# Varying a nanobody against a helical face of a YlbF family regulator

The site on this YlbF family regulator poses a problem of mixed chemistry. Its helices display hydrophobic side chains right beside glutamates, lysines and amides. A binder has to cover the greasy surface while compensating any polar group that it cuts off from water.

Target sequence: MDLVSKARELGIEISKSDKFIEYKNLYNQVYKDEKNKEMIDDFRKKVVDYQLNYANKGKESEEELKKLENLQNIMMMNQDLGKFLIAETNFSIELKDIYEAIEKELELE

Starting nanobody sequence: QLQLVESGGGLVQAGGSMRLSCAASRNVSNYVMGWHRQAPGKQRELVAKIVAENTYYADSVKGRFTISRDNTKNTVYLQMNSLKVEDTAVYYCAAQLIPIDLYYWGQGTQVTVSS

The two are predicted to dock like this:
Amino acid sequence: MDLVSKARELGIEISKSDKFIEYKNLYNQVYKDEKNKEMIDDFRKKVVDYQLNYANKGKESEEELKKLENLQNIMMMNQDLGKFLIAETNFSIELKDIYEAIEKELELE
Amino acid sequence: QLQLVESGGGLVQAGGSMRLSCAASRNVSNYVMGWHRQAPGKQRELVAKIVAENTYYADSVKGRFTISRDNTKNTVYLQMNSLKVEDTAVYYCAAQLIPIDLYYWGQGTQVTVSS
Repeated sequence: MDLVSKARELGIEISKSDKFIEYKNLYNQVYKDEKNKEMIDDFRKKVVDYQLNYANKGKESEEELKKLENLQNIMMMNQDLGKFLIAETNFSIELKDIYEAIEKELELE
Repeated sequence: QLQLVESGGGLVQAGGSMRLSCAASRNVSNYVMGWHRQAPGKQRELVAKIVAENTYYADSVKGRFTISRDNTKNTVYLQMNSLKVEDTAVYYCAAQLIPIDLYYWGQGTQVTVSS
């Protein structure tokens, strides 16, 4: 079996995981509502901007971080958005663990 | 600014148990809370995380350590059982804003496991 076929098999197994299924279901629920979609898209844009302007440069802005905290708190008050953000975080952790397992086999020694 | 204060560390014999506490200065229910540790001469490593109701553990502590949180007290706990000498480290409480890879850290608490 070639590497692409093995990667496809991994993708199929990831798609069966509880964390992906919950993330997918909540994604579809949230993105059907235009107001929720706009709120999430705006939040993600602001997170990327913070990463580029501060976090990736080893800097911190208490003012900008507080704005992100406030926006996240508002989103968490919406039960569907809150569940979605949590599900996205749980799935992201699963992906990180998988990526690290792959990287461990690619060590150059 | 979010402040995290660890307590509960100290000296314990191998095979023993210890519970660490992390008091947060405000509500942290929307944060990924975690414990990290740093042994002398080593890099800080993840021990455990809690995301809402889901818990995650490093392989080295799985089955021995339990992370939990009490949001009414703004407190996160690490129950450490079956302690080994290699668990000796400074243990740090961490809070991570979802999904930013930026951590608020406590000052740390020393855990020393003697044989």

Numbering runs sequentially along each chain and follows no antibody scheme. In the starting model, the nanobody's CDR1 loop lay near target E69, Q72 and N73, its CDR2 near I86, N90 and I93, and its CDR3 across F43, V47, L65 and L68.

Each step made one substitution in the best design so far, called the baseline, and was compared with it. All structures and outcomes here are computational predictions, and none was checked in the laboratory.

## Step 1: I98L

As a result of I98L, predicted affinity roughly held. The backbone of this CDR3 residue hydrogen-bonded to target Q72 with either side chain. Leucine added packing against target Q72, L85 and T89, but binder I100 lost contact with target V47. Gain and loss may have cancelled, and the baseline kept isoleucine.

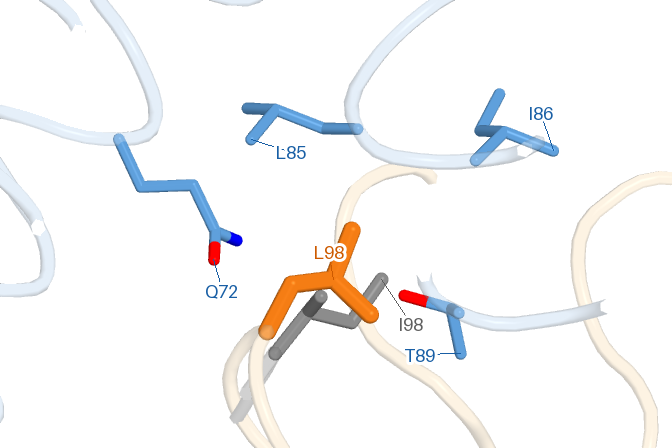
I98L beside target Q72, L85, I86 and T89, with the old side chain gray, the new one orange and target residues blue. Each close-up shows one of several predicted models, with close polar atoms joined by dashes; only those that persist from model to model count as bonds in the text.

## Step 2: I98S

Taken alone, the I98S variant was predicted to bind less tightly than the baseline. It could not be placed reliably, so the fate of the backbone bond to target Q72 was unknown. Since leucine had been tolerated, serine probably lacked the necessary hydrophobic bulk. Isoleucine stayed.

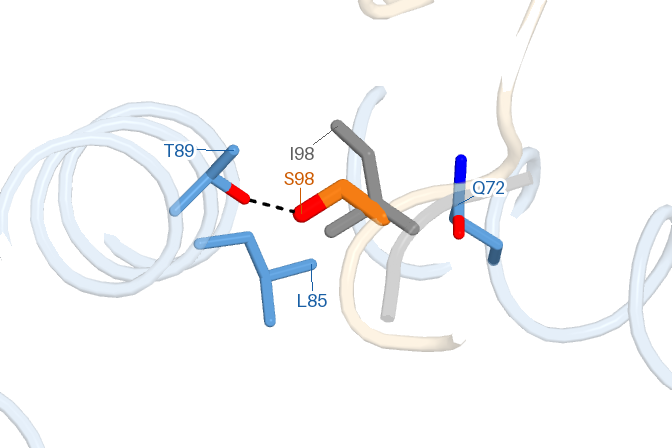
I98S with target Q72, L85 and T89.

## Step 3: N54R

The N54R variant showed poorer predicted binding. In CDR2, asparagine had rested against target N90 and hydrogen-bonded to it. The variant gave no dependable pose, but a long, charged arginine is plausibly a poor replacement in a close pairing of amides. N54 was retained.

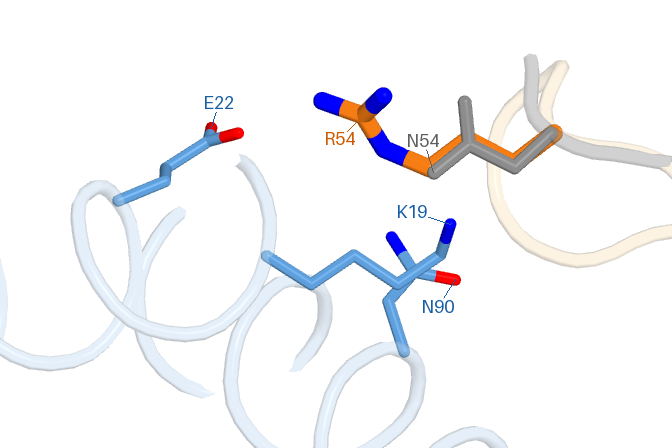
N54R laid onto the earlier design's pose, with target K19, E22 and N90.

## Step 4: Y31Q

After Y31Q, the computed affinity for the target was lower. The CDR1 tyrosine had packed against target E69 and formed a hydrogen bond with it. Glutamine can also donate such bonds but has less nonpolar surface, which may have mattered, although its contacts were uncertain. The substitution was dropped.

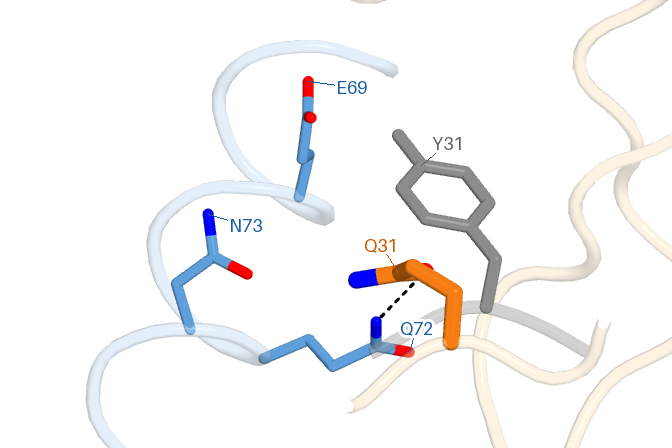
Y31Q near target E69, Q72 and N73.

## Step 5: Y56N

As a result of Y56N, modelled affinity decreased. This CDR2 tyrosine had lain against target K19 and I93 while hydrogen-bonding to N90. No trustworthy arrangement emerged for the variant, but asparagine was probably too short to do both jobs. The baseline kept Y56.

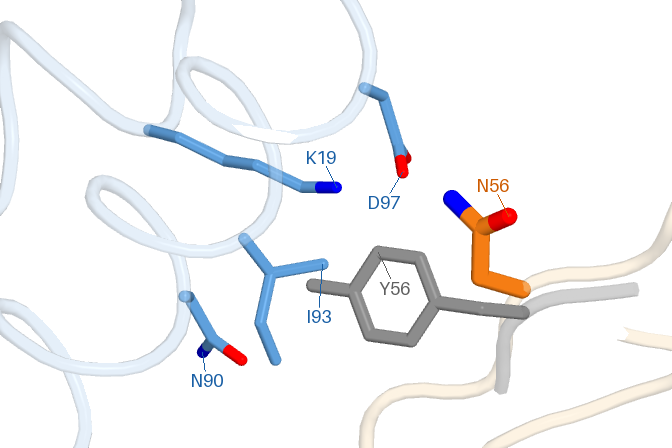
Y56N with target K19, N90, I93 and D97.

## Step 6: N30L

On its own, N30L was expected to loosen binding relative to the baseline. In CDR1, N30 had bonded to target Q72 through its backbone and to N73 through its side chain, while touching M76. Leucine's placement was unresolved, but its side chain cannot hydrogen-bond, a likely cost beside N73. Asparagine remained.

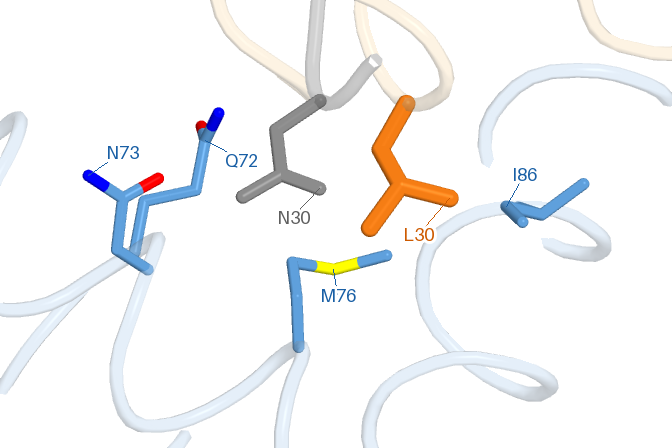
N30L among target Q72, N73, M76 and I86.

## Step 7: P99S

The P99S variant showed better predicted binding. Proline in CDR3 had packed against target F43 and V47, whereas serine formed hydrogen bonds with target E88 and T89. Serine brings a hydroxyl and frees the backbone from proline's ring, which may have let the loop engage these polar partners. P99S entered the baseline.

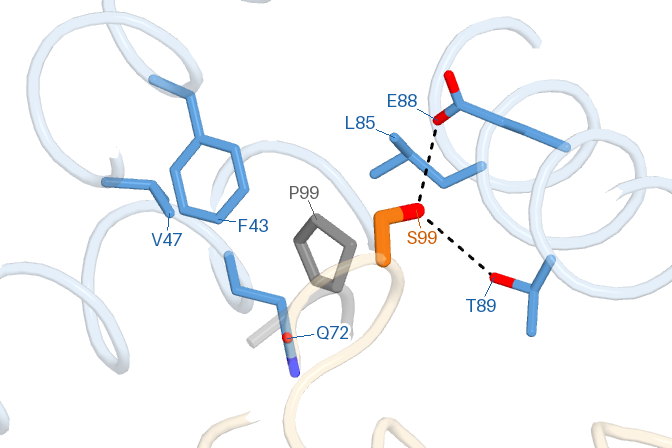
P99S with target F43, V47, Q72, L85, E88 and T89.

## Step 8: N30R

After N30R, predicted affinity was much lower. Asparagine's contacts with target Q72, N73 and M76 gave way to a complex too uncertain to interpret. With both leucine and arginine faring worse, this CDR1 position appeared to favor a compact, neutral polar group. N30 stayed.

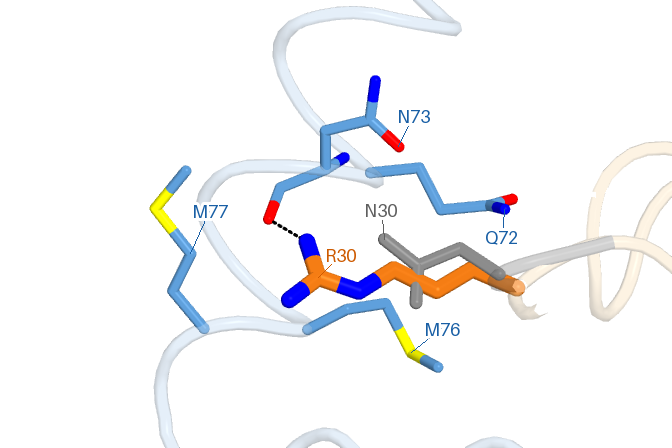
N30R beside target Q72, N73, M76 and M77.

## Step 9: V32H

As a result of V32H, computed affinity decreased sharply. This CDR1 valine had only grazed target T89, and the variant had no reliable pose, so the contacts did not explain the size of the loss. A larger, more polar ring might have disturbed the nanobody's own loops. Valine was kept.

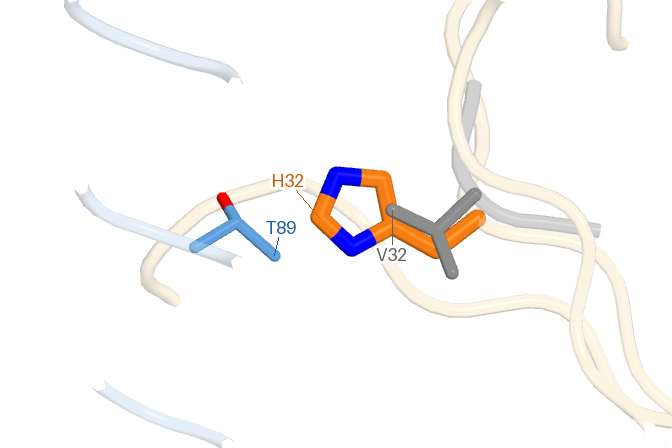
V32H next to target T89.

## Step 10: A52G

Taken alone, the A52G variant was predicted to bind about as tightly as the baseline. Removing the methyl group in CDR2 left little contact with target I86, while neighboring binder V51 gained packing against target N90. That may have compensated, but the baseline kept alanine.

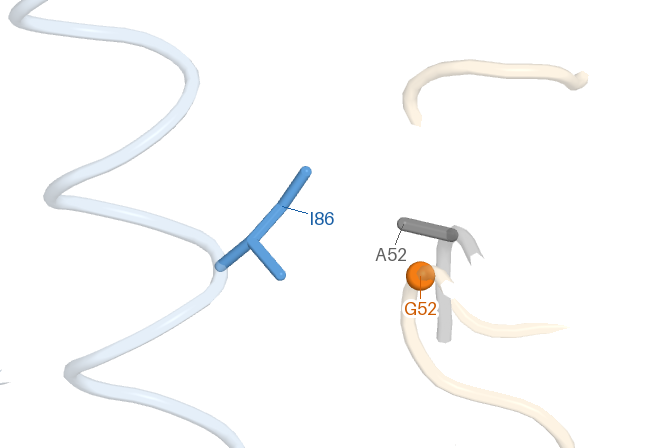
A52G next to target I86.

## Step 11: I98K

The I98K variant showed far poorer modelled binding. In the current baseline, I98 packed against target Q72 and L85 as well as making its backbone bond. Lysine could not be positioned with confidence. Burying a charge there would probably be costly, consistent with the hydrophobic preference suggested by leucine and serine. I98 remained.

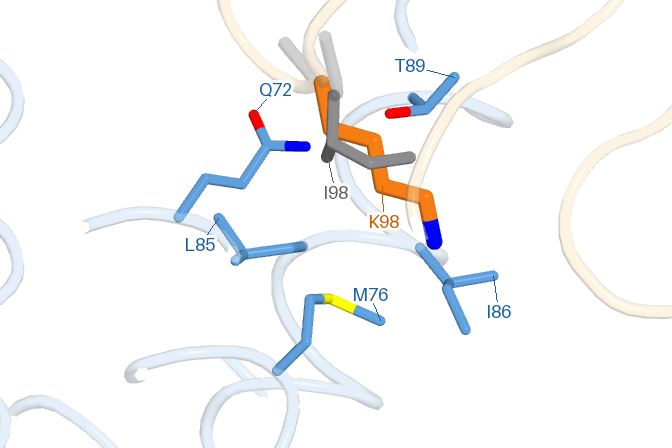
I98K among target Q72, M76, L85, I86 and T89.

## Step 12: L97Q

After L97Q, the expected affinity for the target was lower. This CDR3 leucine had leaned on target E69 and Q72, polar residues whose methylene groups still offer nonpolar surface. Glutamine may have covered that surface less well, though the variant's geometry was unclear. Leucine was retained.

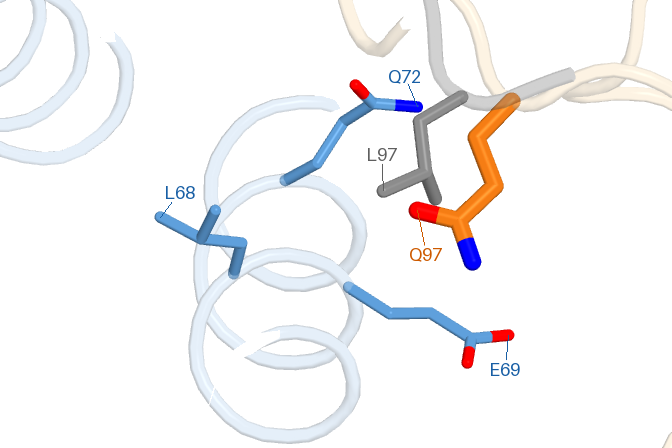
L97Q with target L68, E69 and Q72.

## Step 13: Y31L

As a result of Y31L, predicted affinity increased. Leucine gave up tyrosine's hydrogen bond to target E69 but preserved the packing. Elsewhere, binder L97 and Y104 gained contact with target L65, and binder S99 gained a backbone hydrogen bond to target T89.

Read alongside Y31Q, this suggested that nonpolar fit mattered more than hydrogen bonding at this CDR1 position, perhaps because a smaller hydrophobic group let CDR3 settle. Y31L joined P99S in the baseline.

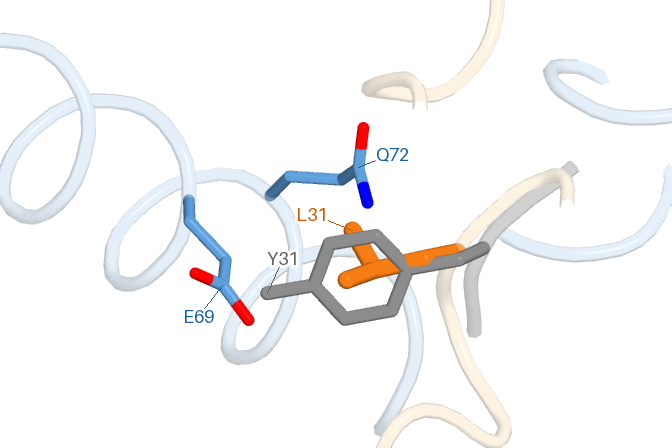
Y31L beside target E69 and Q72.

## Step 14: L31R

Taken alone, the L31R variant was predicted to bind far less tightly than the baseline. Arginine still packed against target E69 and even formed a salt bridge with it. However, binder N30 lost its backbone bond to target Q72, and binder L97 lost contact with target L65. The charge pair apparently could not repay the disturbance around it, so L31 stayed.

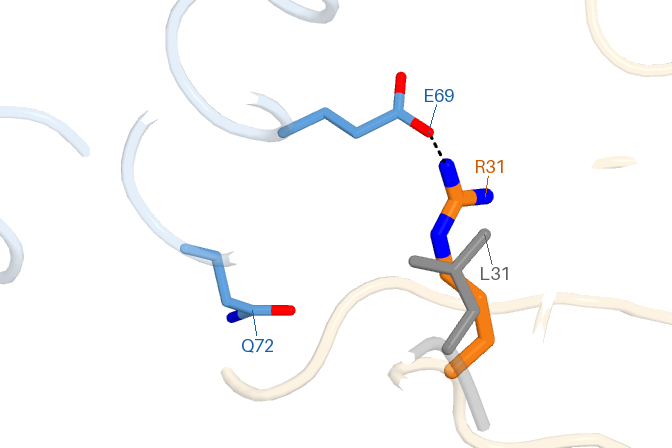
L31R beside target E69 and Q72.

## Step 15: V51D

The V51D variant showed poorer computed binding. The CDR2 valine had rested on target T89, while aspartate found no lasting partner. Binder A52 lost its packing against target I86, and binder S99 traded a hydrogen bond to T89 for packing. A carboxylate probably suited this partly nonpolar patch poorly, and valine was kept.

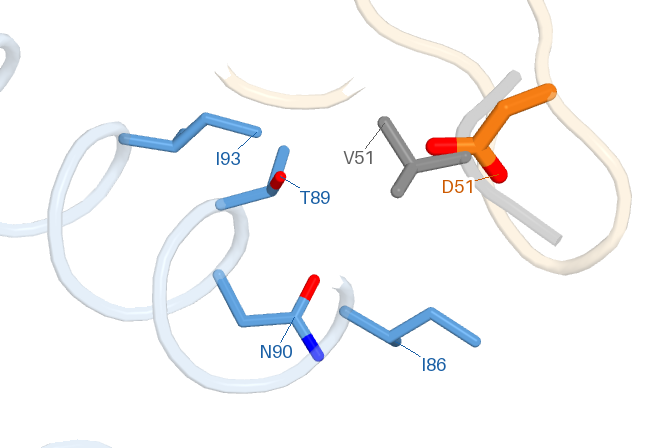
V51D with target I86, T89, N90 and I93.

## Step 16: Y103L

After Y103L, modelled affinity was lower. The CDR3 tyrosine had only brushed target L65, and leucine made no persistent target contact. Binder L97 also lost its packing against L65, so the ring may have helped indirectly by supporting the loop. Y103 remained.

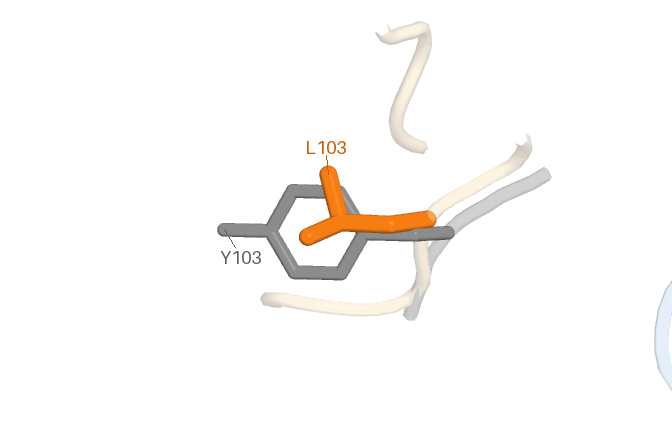
Y103L, with no target residue close enough to be drawn.

## Step 17: I100T

As a result of I100T, predicted affinity increased greatly. Threonine packed against target F43 and V47, as isoleucine had. Nearby in CDR3, L102 gained contact with target V47, while S99 lost a hydrogen bond to target T89.

These small shifts did not account for so large a gain. Threonine keeps isoleucine's branched shape with less bulk, which possibly eased the loop's fit. I100T was carried into the baseline.

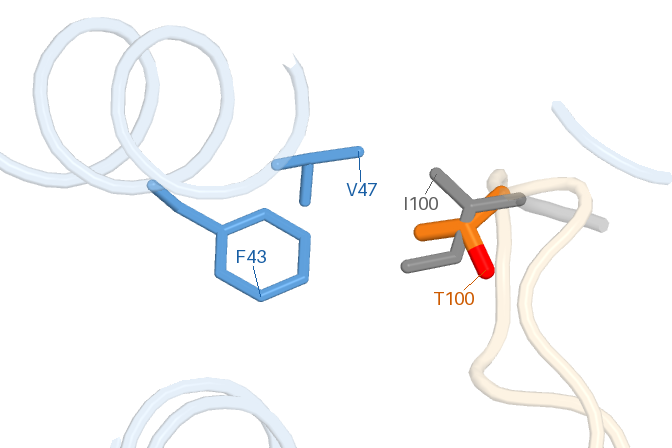
I100T with target F43 and V47.

## Step 18: R26Y

On its own, R26Y was expected to leave binding about as tight as in the baseline. The CDR1 arginine had formed a salt bridge with target E69 but also lain against the like-charged K66. Tyrosine packed against and hydrogen-bonded to both, and binder S99 regained its bond to target T89. Relief from repulsion may have offset the lost salt bridge. The baseline kept R26.

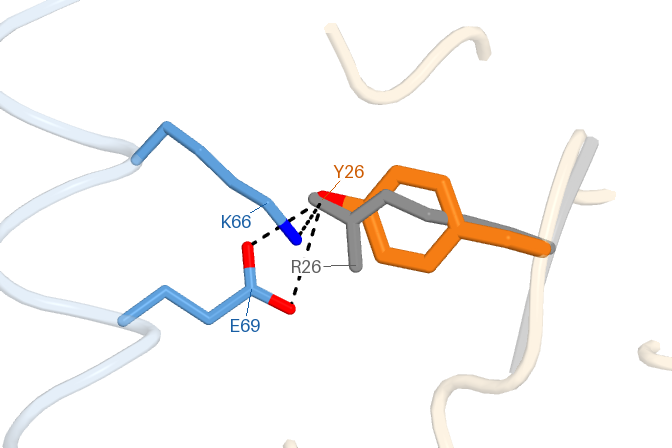
R26Y beside target K66 and E69.

## What this target wants from a binder

The best design overall carried Y31L, P99S and I100T. It was predicted to bind far better than the start, and its interface was modelled with confidence.

Final sequence: QLQLVESGGGLVQAGGSMRLSCAASRNVSNLVMGWHRQAPGKQRELVAKIVAENTYYADSVKGRFTISRDNTKNTVYLQMNSLKVEDTAVYYCAAQLISTDLYYWGQGTQVTVSS

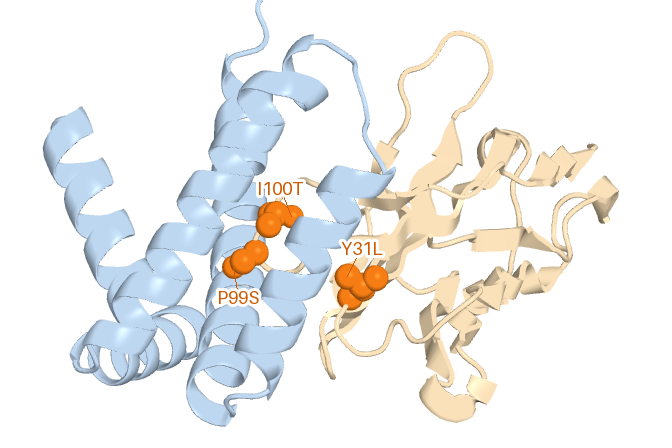
The whole final complex, with the target pale blue, the binder pale orange and the side chains that differ from the start as orange spheres.

The predictions favored a CDR3 that covered the target's hydrophobic surface with a few small polar residues among its nonpolar ones. Binder L97 lay on target L68 and E69, and I98 reached M76, L85 and I86 while bonding to Q72 through its backbone. Leucine served about equally at 98. Serine at 99 engaged target E88 and T89, and threonine was much preferred to isoleucine at 100, against F43 and V47. Binder L102 and Y104 covered target L65 but were never varied.

In CDR1, the models favored a small amide at 30, facing target N73, and an aliphatic side chain at 31, against target E69. In CDR2, they favored nonpolar valine at 51, with N54 and Y56 supplying hydrogen bonds to target N90. Binder positions 26 and 52 tolerated the alternatives tried.

The predictions argued against introducing charge at binder positions 30, 31, 51, 54 or 98, even where a salt bridge could form. They also disfavored replacing the packing side chains at 56, 97 or 98 with more polar ones. Binder V32 and Y103 scarcely met the target, yet both were preferred to their replacements, so little contact was no assurance that a position was free to change.